Tuning a minibinder against an Alteromonadales integrase

The target is a site-specific integrase from Alteromonadales, or possibly one domain of it. The binding site is a patch of helices and neighbouring loops, and the binder is a 65-residue miniprotein that meets it with two helices.

Target sequence: MFERLPKLGVSPQVIYALKFIALTGCRPIEVTGARWSEFDFVTMLWTIPCERVKQKKGGDRIHKVPITQNMLVMLDELRSAFNYLNSDYVFPSTTSITCAPGQQPIDRHSLSRAVNRKLDQLGVPKFVPHDLRRTLATRLGDSDIGADPIVVEKILNHQLQGMQKVYNLQEYMLKRREALEKWEAKFRV

Starting binder: HPLSPEERARRRRRRELIDEIQDAFQEYLDTLDPEVRPLGDEERQRRLAELRRRKVRLVRELFRL

Backbone model:
Amino acid sequence: MFERLPKLGVSPQVIYALKFIALTGCRPIEVTGARWSEFDFVTMLWTIPCERVKQKKGGDRIHKVPITQNMLVMLDELRSAFNYLNSDYVFPSTTSITCAPGQQPIDRHSLSRAVNRKLDQLGVPKFVPHDLRRTLATRLGDSDIGADPIVVEKILNHQLQGMQKVYNLQEYMLKRREALEKWEAKFRV
Amino acid sequence: HPLSPEERARRRRRRELIDEIQDAFQEYLDTLDPEVRPLGDEERQRRLAELRRRKVRLVRELFRL
Repeated sequence: MFERLPKLGVSPQVIYALKFIALTGCRPIEVTGARWSEFDFVTMLWTIPCERVKQKKGGDRIHKVPITQNMLVMLDELRSAFNYLNSDYVFPSTTSITCAPGQQPIDRHSLSRAVNRKLDQLGVPKFVPHDLRRTLATRLGDSDIGADPIVVEKILNHQLQGMQKVYNLQEYMLKRREALEKWEAKFRV
Repeated sequence: HPLSPEERARRRRRRELIDEIQDAFQEYLDTLDPEVRPLGDEERQRRLAELRRRKVRLVRELFRL
């Protein structure tokens, strides 16, 4: 799928954002609004601050995402392509009629439009960008990766309920990184 | 337009740096794990600090290109 999108006129920011959702399981709005200042390449962690995490108003939960090898490659490609804008946005808008290039990130609806407009041309079943999270969740559980369901829930940044609340205190960062690394080994960048 | 020799060399160097950053990060993780690296506490901390400094230098070099 991703290899054919450039030939259909989809911008590189949109293509990379879709790949980022597919590789990390993050929500579309979390990805499109990503800032370079959120990435720490020494610790290899992307930290989504509490104001950008889906939670109750006033919540203080943050979401730390492992930076994998393929993520680093894509981030370097994005930086090389858009560094001239001096934007803090990883996925800068360059086509807005109301803002200078790079003053805003791409709109998450641009992802939905690209998918919706191009599905017939790609010959793929209809889906929305959020479905890439569901695909990741399913594939992490397959026998070739075999991630523990709790680890998958943490990758998706779900707050656990009921008897599983005891696991909300654990991050599972090494197991999350291992699962994502196995997944990306199957995913062409 | 095909890439100039200078642009190809810069892209090659960036990929080398990405690989070195990943390798240094993996060694950092291995050094944290006593089953992978059985070290005393002081030696572990010295190795972790050295790897952190190496990661900082590699990341800075990457972002200059």

Every structure and outcome here comes from computation, and none from a measured affinity. Each round makes one or more swaps in the binder and compares the result with the parent sequence, the best design up to that point.

1. Q: I'm curious: does Leu65Tyr leave the target bound more firmly than the parent sequence does? A: No, just about as firmly, by prediction. Leucine at the binder's tail only grazes the target's Arg79, and tyrosine does the same, so the larger ring seems to have little to work with. Leu65 stays.

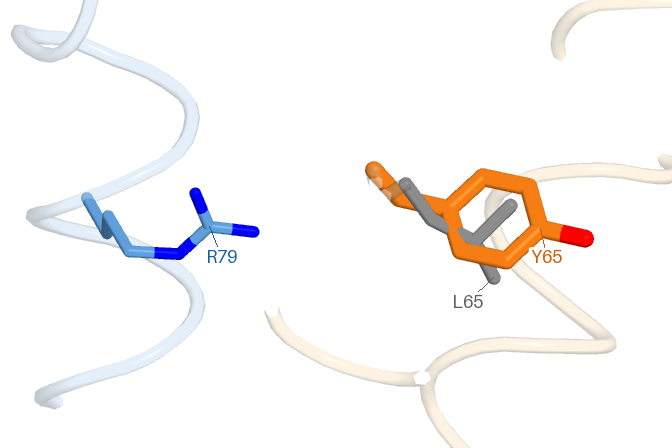
Leu65Tyr near Arg79, with the old side chain in gray, the new one in orange and target residues in blue. Throughout, dashed lines are the polar contacts of just the one model drawn; some don't hold up in repeat predictions, and the text doesn't count them.

2. Q: Would Phe25Tyr with Leu65Pro make a stronger or a weaker candidate? A: Far weaker, the prediction suggests. Phe25, on the first helix, rests against the target's Met44 and Arg177, but the variant cannot be placed reliably on the target. The added hydroxyl may be hard to accommodate, though the proline in the tail could also be responsible. Neither is kept.

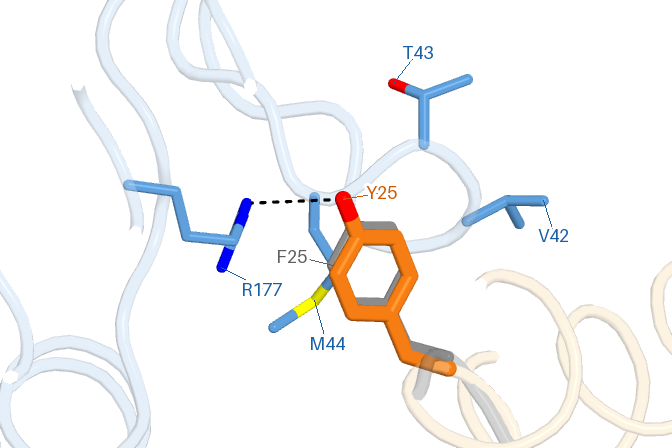
Phe25Tyr beside the target's Thr43, Met44 and Arg177.

3. Q: What is the net effect of Phe25His on binding? A: A predicted gain. Histidine keeps the contact with the target's Met44 and gives up Arg177, while the binder's Gln22 picks up a hydrogen bond to the target's Glu181. A smaller, more polar ring may suit this partly polar spot. His25 joins the parent sequence.

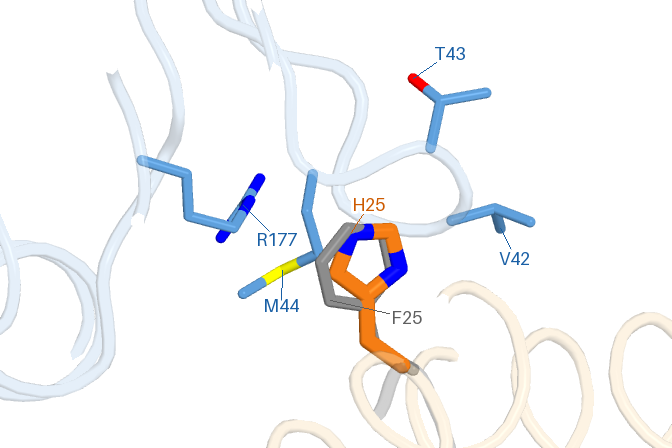
Phe25His beside the target's Thr43, Met44 and Arg177.

4. Q: Do Gln22Met, Lys55Met, Val59Leu and Leu62Tyr together tighten the hold? A: No, the modelled hold is about the same. Met22 trades the hydrogen bond to the target's Glu181 for wider contact with Met44, Thr68 and Leu72, and keeps Gln69. On the second helix, Leu59 reaches the target's Val42, but Met55 loses the hydrogen bond to that residue's backbone. Tyr62 hydrogen-bonds to the target's Asp76 in place of a backbone bond to Arg79. Gains and losses may cancel, and the parent sequence stands.

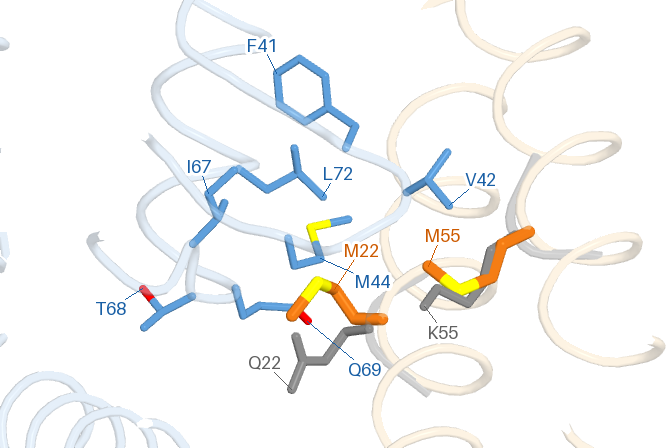
Gln22Met and Lys55Met with the target's Val42, Met44, Thr68, Gln69 and Leu72.

5. Q: Is a variant with Asp19Phe, Leu29Ala, Val59Ala and Leu62Pro stronger or weaker? A: Much weaker, it seems, with no dependable predicted complex. In the parent sequence, Asp19 hydrogen-bonds to the target's Gln69, while Leu29 and Val59 lean on its Leu174 and Phe41. Alanines offer less hydrophobic surface, and proline may distort the second helix where it bonds to the target's Arg79. No single swap can be blamed, and all are dropped.

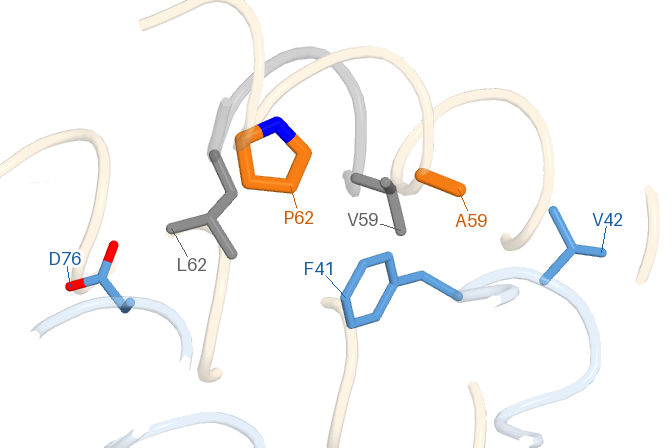
Val59Ala and Leu62Pro near the target's Phe41, Val42 and Asp76.

6. Q: What do Gln22Met and Leu62Met do to binding overall? A: They bring a computed gain. Met22 gives up the bond to the target's Glu181 and lies along Met44, Thr68 and Gln69. Met62 keeps the backbone hydrogen bond to the target's Arg79 and also reaches Leu72. Flexible, nonpolar side chains plausibly fit these surfaces well, though the credit cannot be divided. Both are carried forward.

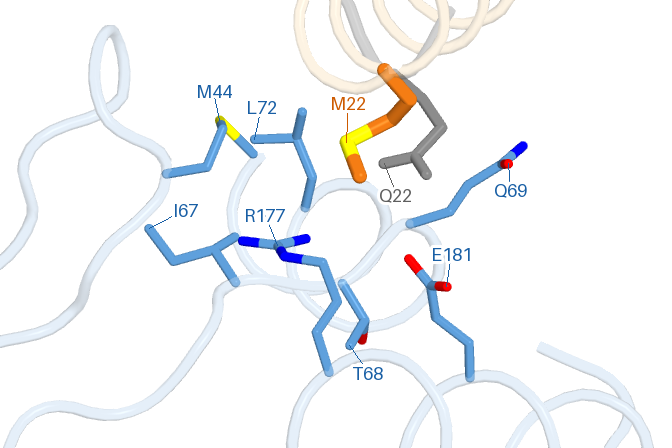
Gln22Met among the target's Met44, Thr68, Gln69 and Glu181.

7. Q: I wonder, is the target held more firmly with Ile18Val and His25Trp? A: No, far less firmly, by prediction, and no convincing binding arrangement emerges. Valine shortens a side chain that sits against the target's Leu72 and Val73, while tryptophan may crowd the spot beside its Thr43 and Met44. Either could do the damage, and neither is kept.

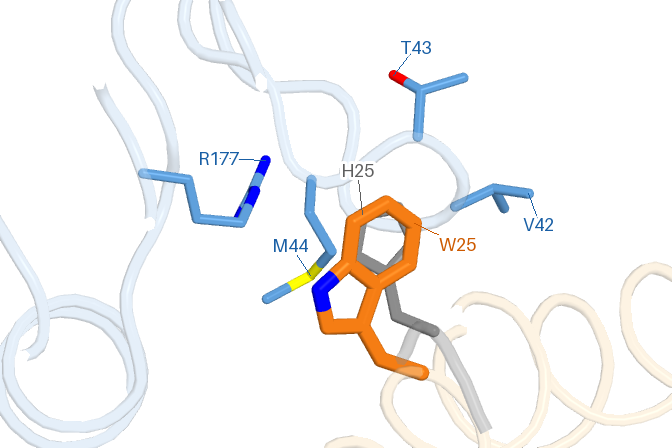
His25Trp beside the target's Thr43, Met44 and Arg177.

8. Q: Would Arg11Tyr, Arg14Pro, Arg15Glu and Met22Phe give a stronger or a weaker candidate? A: A far weaker one in the model, which cannot settle on a complex. These first-helix arginines form salt bridges with the target, Arg14 with Asp76 and the others with Glu77. Removing them, adding a negative charge and putting proline in a helix are all plausible causes, as is a rigid ring replacing Met22. The set is discarded.

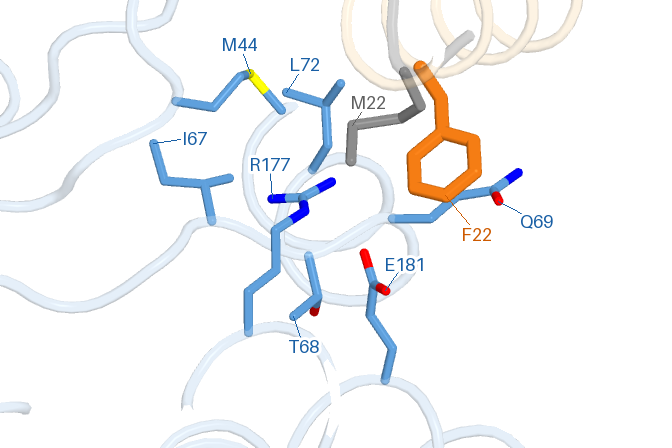
Met22Phe among the target's Met44, Thr68, Gln69 and Leu72.

9. Q: What is the net effect of Arg11Asp, Ile18Val, Met22Phe and Met62Lys? A: A large predicted loss. Asp11 cannot replace the salt bridge to the target's Glu77, and Phe22 keeps Gln69 but loses Met44 and Thr68. Val18 still meets the target's Leu72 and Val73, now with Asp76 too. Lys62 forms a salt bridge with that aspartate but loses the backbone bond to Arg79. The new contacts apparently fail to compensate, so nothing is kept.

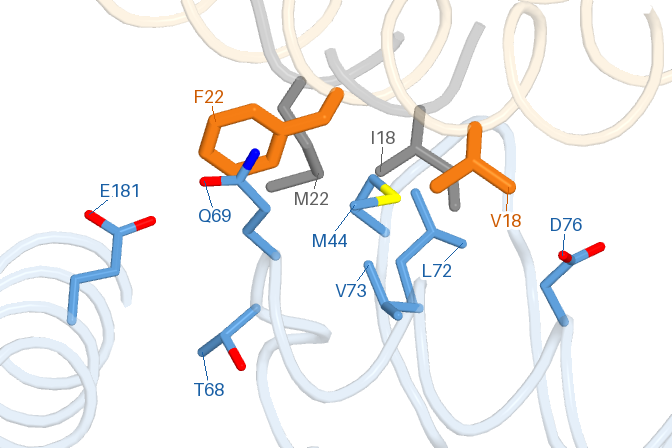
Met22Phe and Ile18Val with the target's Met44, Gln69, Leu72, Val73 and Asp76.

10. Q: Does Phe63Met grip the target more firmly? A: No, the expected grip is much the same. Methionine touches the target's Phe41 and Arg79 just as phenylalanine does, suggesting that this second-helix position needs nonpolar bulk more than an aromatic ring. Phe63 stays.

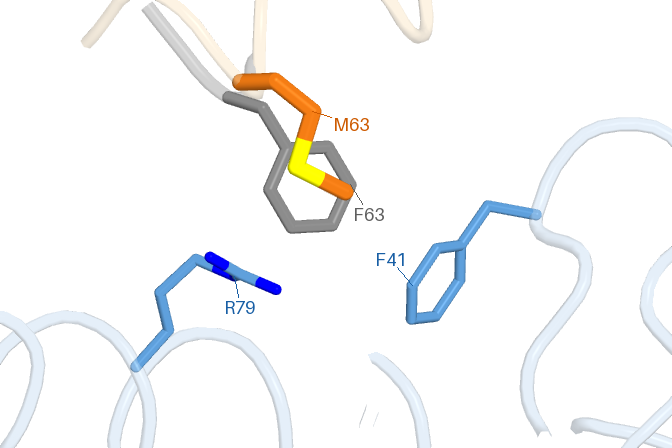
Phe63Met beside the target's Phe41 and Arg79.

11. Q: Do Ile18Met, Met22Tyr, Glu35Phe and Phe63Asp make the candidate stronger or weaker? A: Far weaker, the prediction says. Met18 shifts from the target's Val73 to Asp76, and Tyr22 hydrogen-bonds to its Glu181 but leaves Met44 and Thr68. Asp63 loses the target's Phe41 and Arg79, while loop position 35 stays clear of the target. Lost nonpolar contact may explain the drop, but the binder's Arg11 and Asp19 also lose their polar partners. The parent sequence stands.

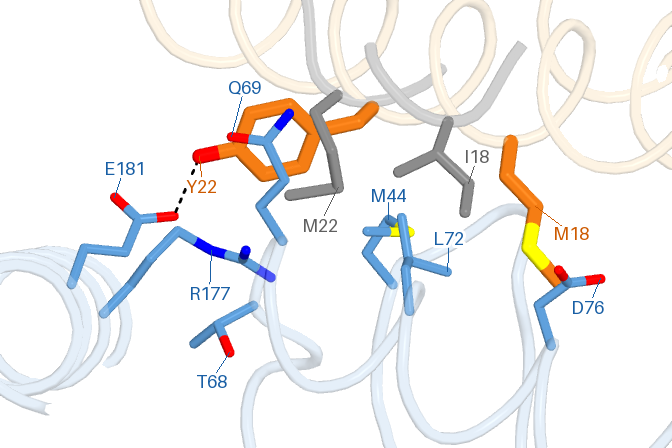
Met22Tyr and Ile18Met with the target's Gln69, Leu72, Asp76 and Glu181.

12. Q: Where does Arg14Lys leave binding, on balance? A: At a predicted loss. Lysine keeps the salt bridge with the target's Asp76 and avoids the like charge of Arg79, but misses the hydrogen bond to Ser80. The binder's Arg11 also lets go of the target's Glu77. Charge alone seems insufficient here, where arginine's longer, forked side chain can reach further partners. Arg14 stays.

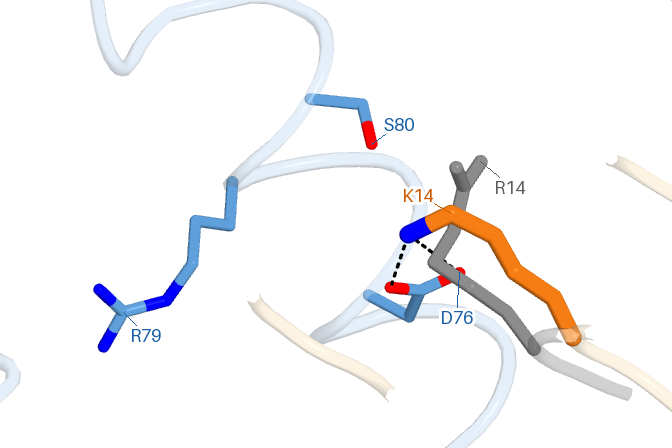
Arg14Lys near the target's Asp76, Arg79 and Ser80.

13. Q: I'd like to know, do Asp19Thr and Asp33Asn firm up the hold? A: No, it is computed to be about as firm. Thr19 only brushes the target's Gln69, where aspartate makes a hydrogen bond, and loop position 33 has no lasting contact either way. That bond therefore looks dispensable, but the pair is not adopted.

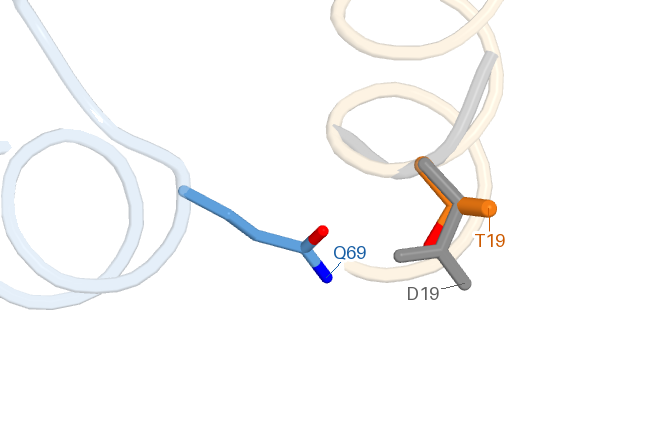
Asp19Thr beside the target's Gln69.

14. Q: Would Ile18Trp with Phe63Lys be a stronger or a weaker candidate? A: Much weaker, by prediction. Trp18 reaches the target's Phe41 and hydrogen-bonds to Asp76 but loses Val73. Lys63 leaves the target's Phe41 and Arg79, as Asp63 does in round 11. A charge probably suits position 63 poorly, though both rounds also change position 18, which clouds the cause. Neither swap is kept.

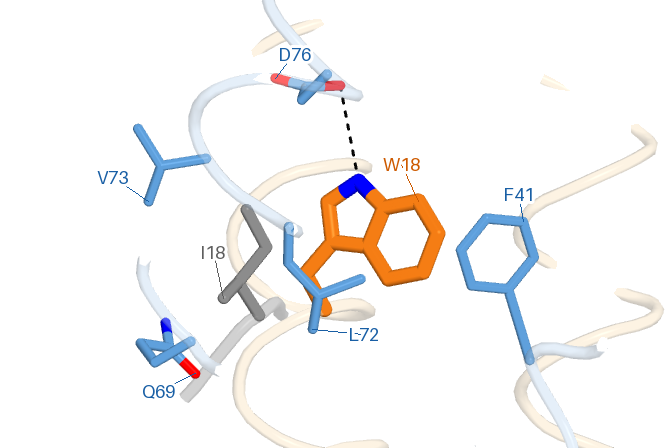
Ile18Trp among the target's Phe41, Leu72, Val73 and Asp76.

15. Q: What is the net effect of Gln26Arg, Leu32Glu, Asp33Asn and Val59Leu? A: A modelled gain. The longer Leu59 spans the target's Phe41 and Val42, where valine meets only Phe41, and the binder's Phe63 gains a backbone hydrogen bond to the target's Arg79. Arg26 just skims the target's Gln69, and Glu32 and Asn33 stay off the interface. Leu59 is a tempting explanation, but it is never tested alone and also appears in the neutral round 4. All four enter the parent sequence.

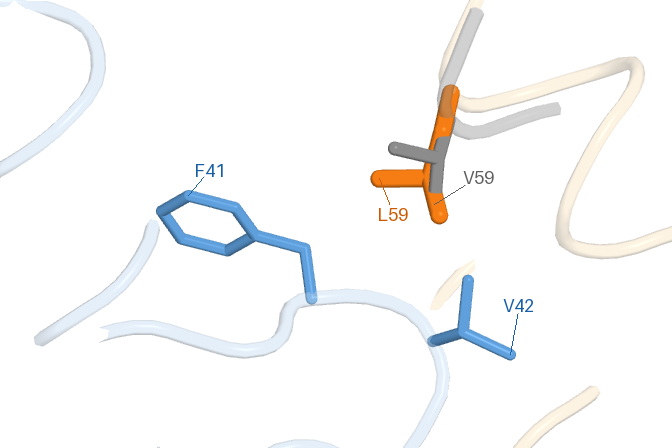
Val59Leu beside the target's Phe41 and Val42.

16. Q: Does His25Phe leave the target bound more firmly? A: No, far less firmly, according to the model. Phenylalanine keeps the target's Thr43 and Met44 and regains Arg177, but the binder's Met22 loses the target's Thr68 and Leu29 loses Leu174. The larger ring may nudge the helix out of position. This agrees with round 3, and His25 stays.

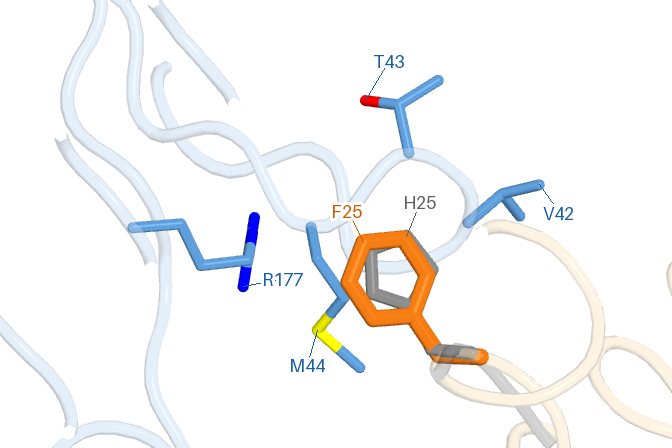
His25Phe beside the target's Thr43, Met44 and Arg177.

17. Q: Is Ile18Val on its own a stronger or a weaker candidate? A: Far weaker in prediction. Valine still touches the target's Leu72 and Val73 but exchanges Asp76 for Gln69, and the binder's Arg11 loses its salt bridge to the target's Glu77. Isoleucine's extra carbon may help seat the helix, so this swap could also contribute to the losses in rounds 7 and 9. Ile18 stays.

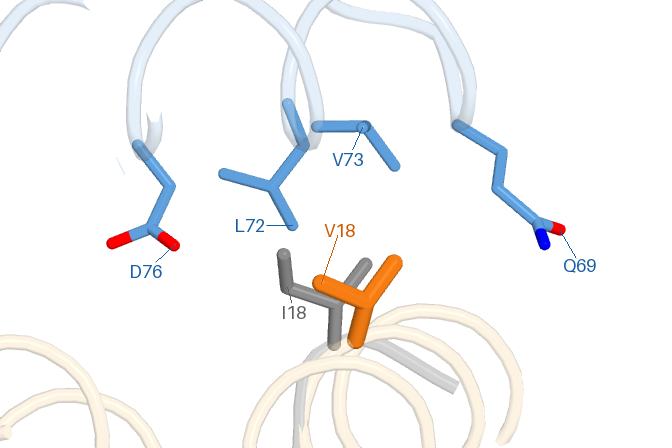
Ile18Val among the target's Gln69, Leu72, Val73 and Asp76.

18. Q: What does Arg15Gly do to binding overall? A: It brings a predicted loss. Arginine lies against the target's Val73 and forms a salt bridge with Glu77, and glycine does neither. The binder's Arg11, Arg14 and Ile18 also lose touch with the target's Glu77, Ser80 and Asp76, respectively, perhaps because glycine loosens the helix. Arg15 stays.

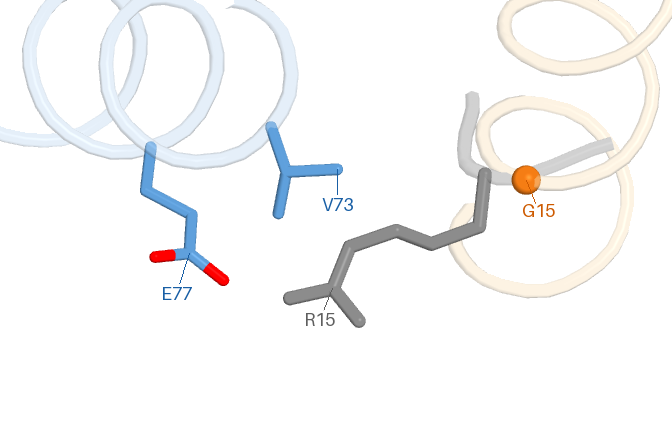
Arg15Gly near the target's Val73 and Glu77.

The best design is the one from round 15, carrying Gln22Met, Phe25His, Gln26Arg, Leu32Glu, Asp33Asn, Val59Leu and Leu62Met. Its modelled interface is confident, and it is predicted to bind far better than the start.

Final binder: HPLSPEERARRRRRRELIDEIMDAHREYLDTENPEVRPLGDEERQRRLAELRRRKVRLLREMFRL

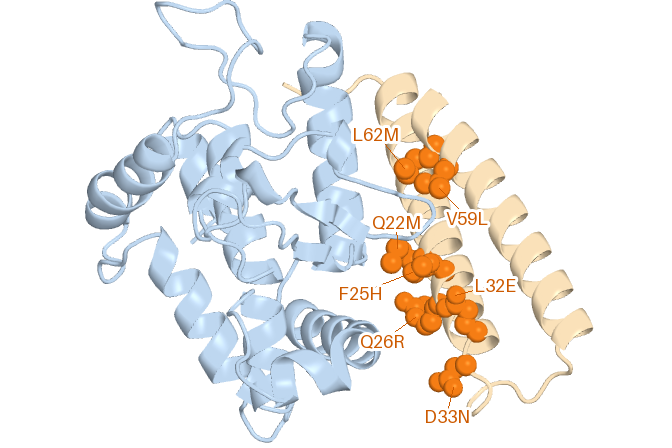
The final complex, with the target in pale blue, the binder in pale orange and side chains that differ from the start as orange spheres.

So what does this target want? On the binder's first helix, the predictions favor arginines at 11, 14 and 15, facing the target's acidic Asp76 and Glu77. They favor isoleucine at 18 against its Leu72 and Val73, and a compact histidine at 25 beside its Thr43 and Met44. Flexible methionine at 22, lying between the target's Met44 and Leu72, also fares well, though it is only tested alongside other swaps.

On the second helix, the favored design keeps nonpolar side chains: Leu59 against the target's Phe41 and Val42, Met62 with its backbone bonded to the target's Arg79, and Phe63, or equally methionine, against Phe41 and Arg79. Positions 19 and 65 show some tolerance.

The clearest predicted warnings are against lysine at 14, glycine at 15, valine at 18 and phenylalanine at 25. Aromatic rings at 22, charges at 63 and prolines in the helices also look worth avoiding, although that evidence comes only from combined swaps.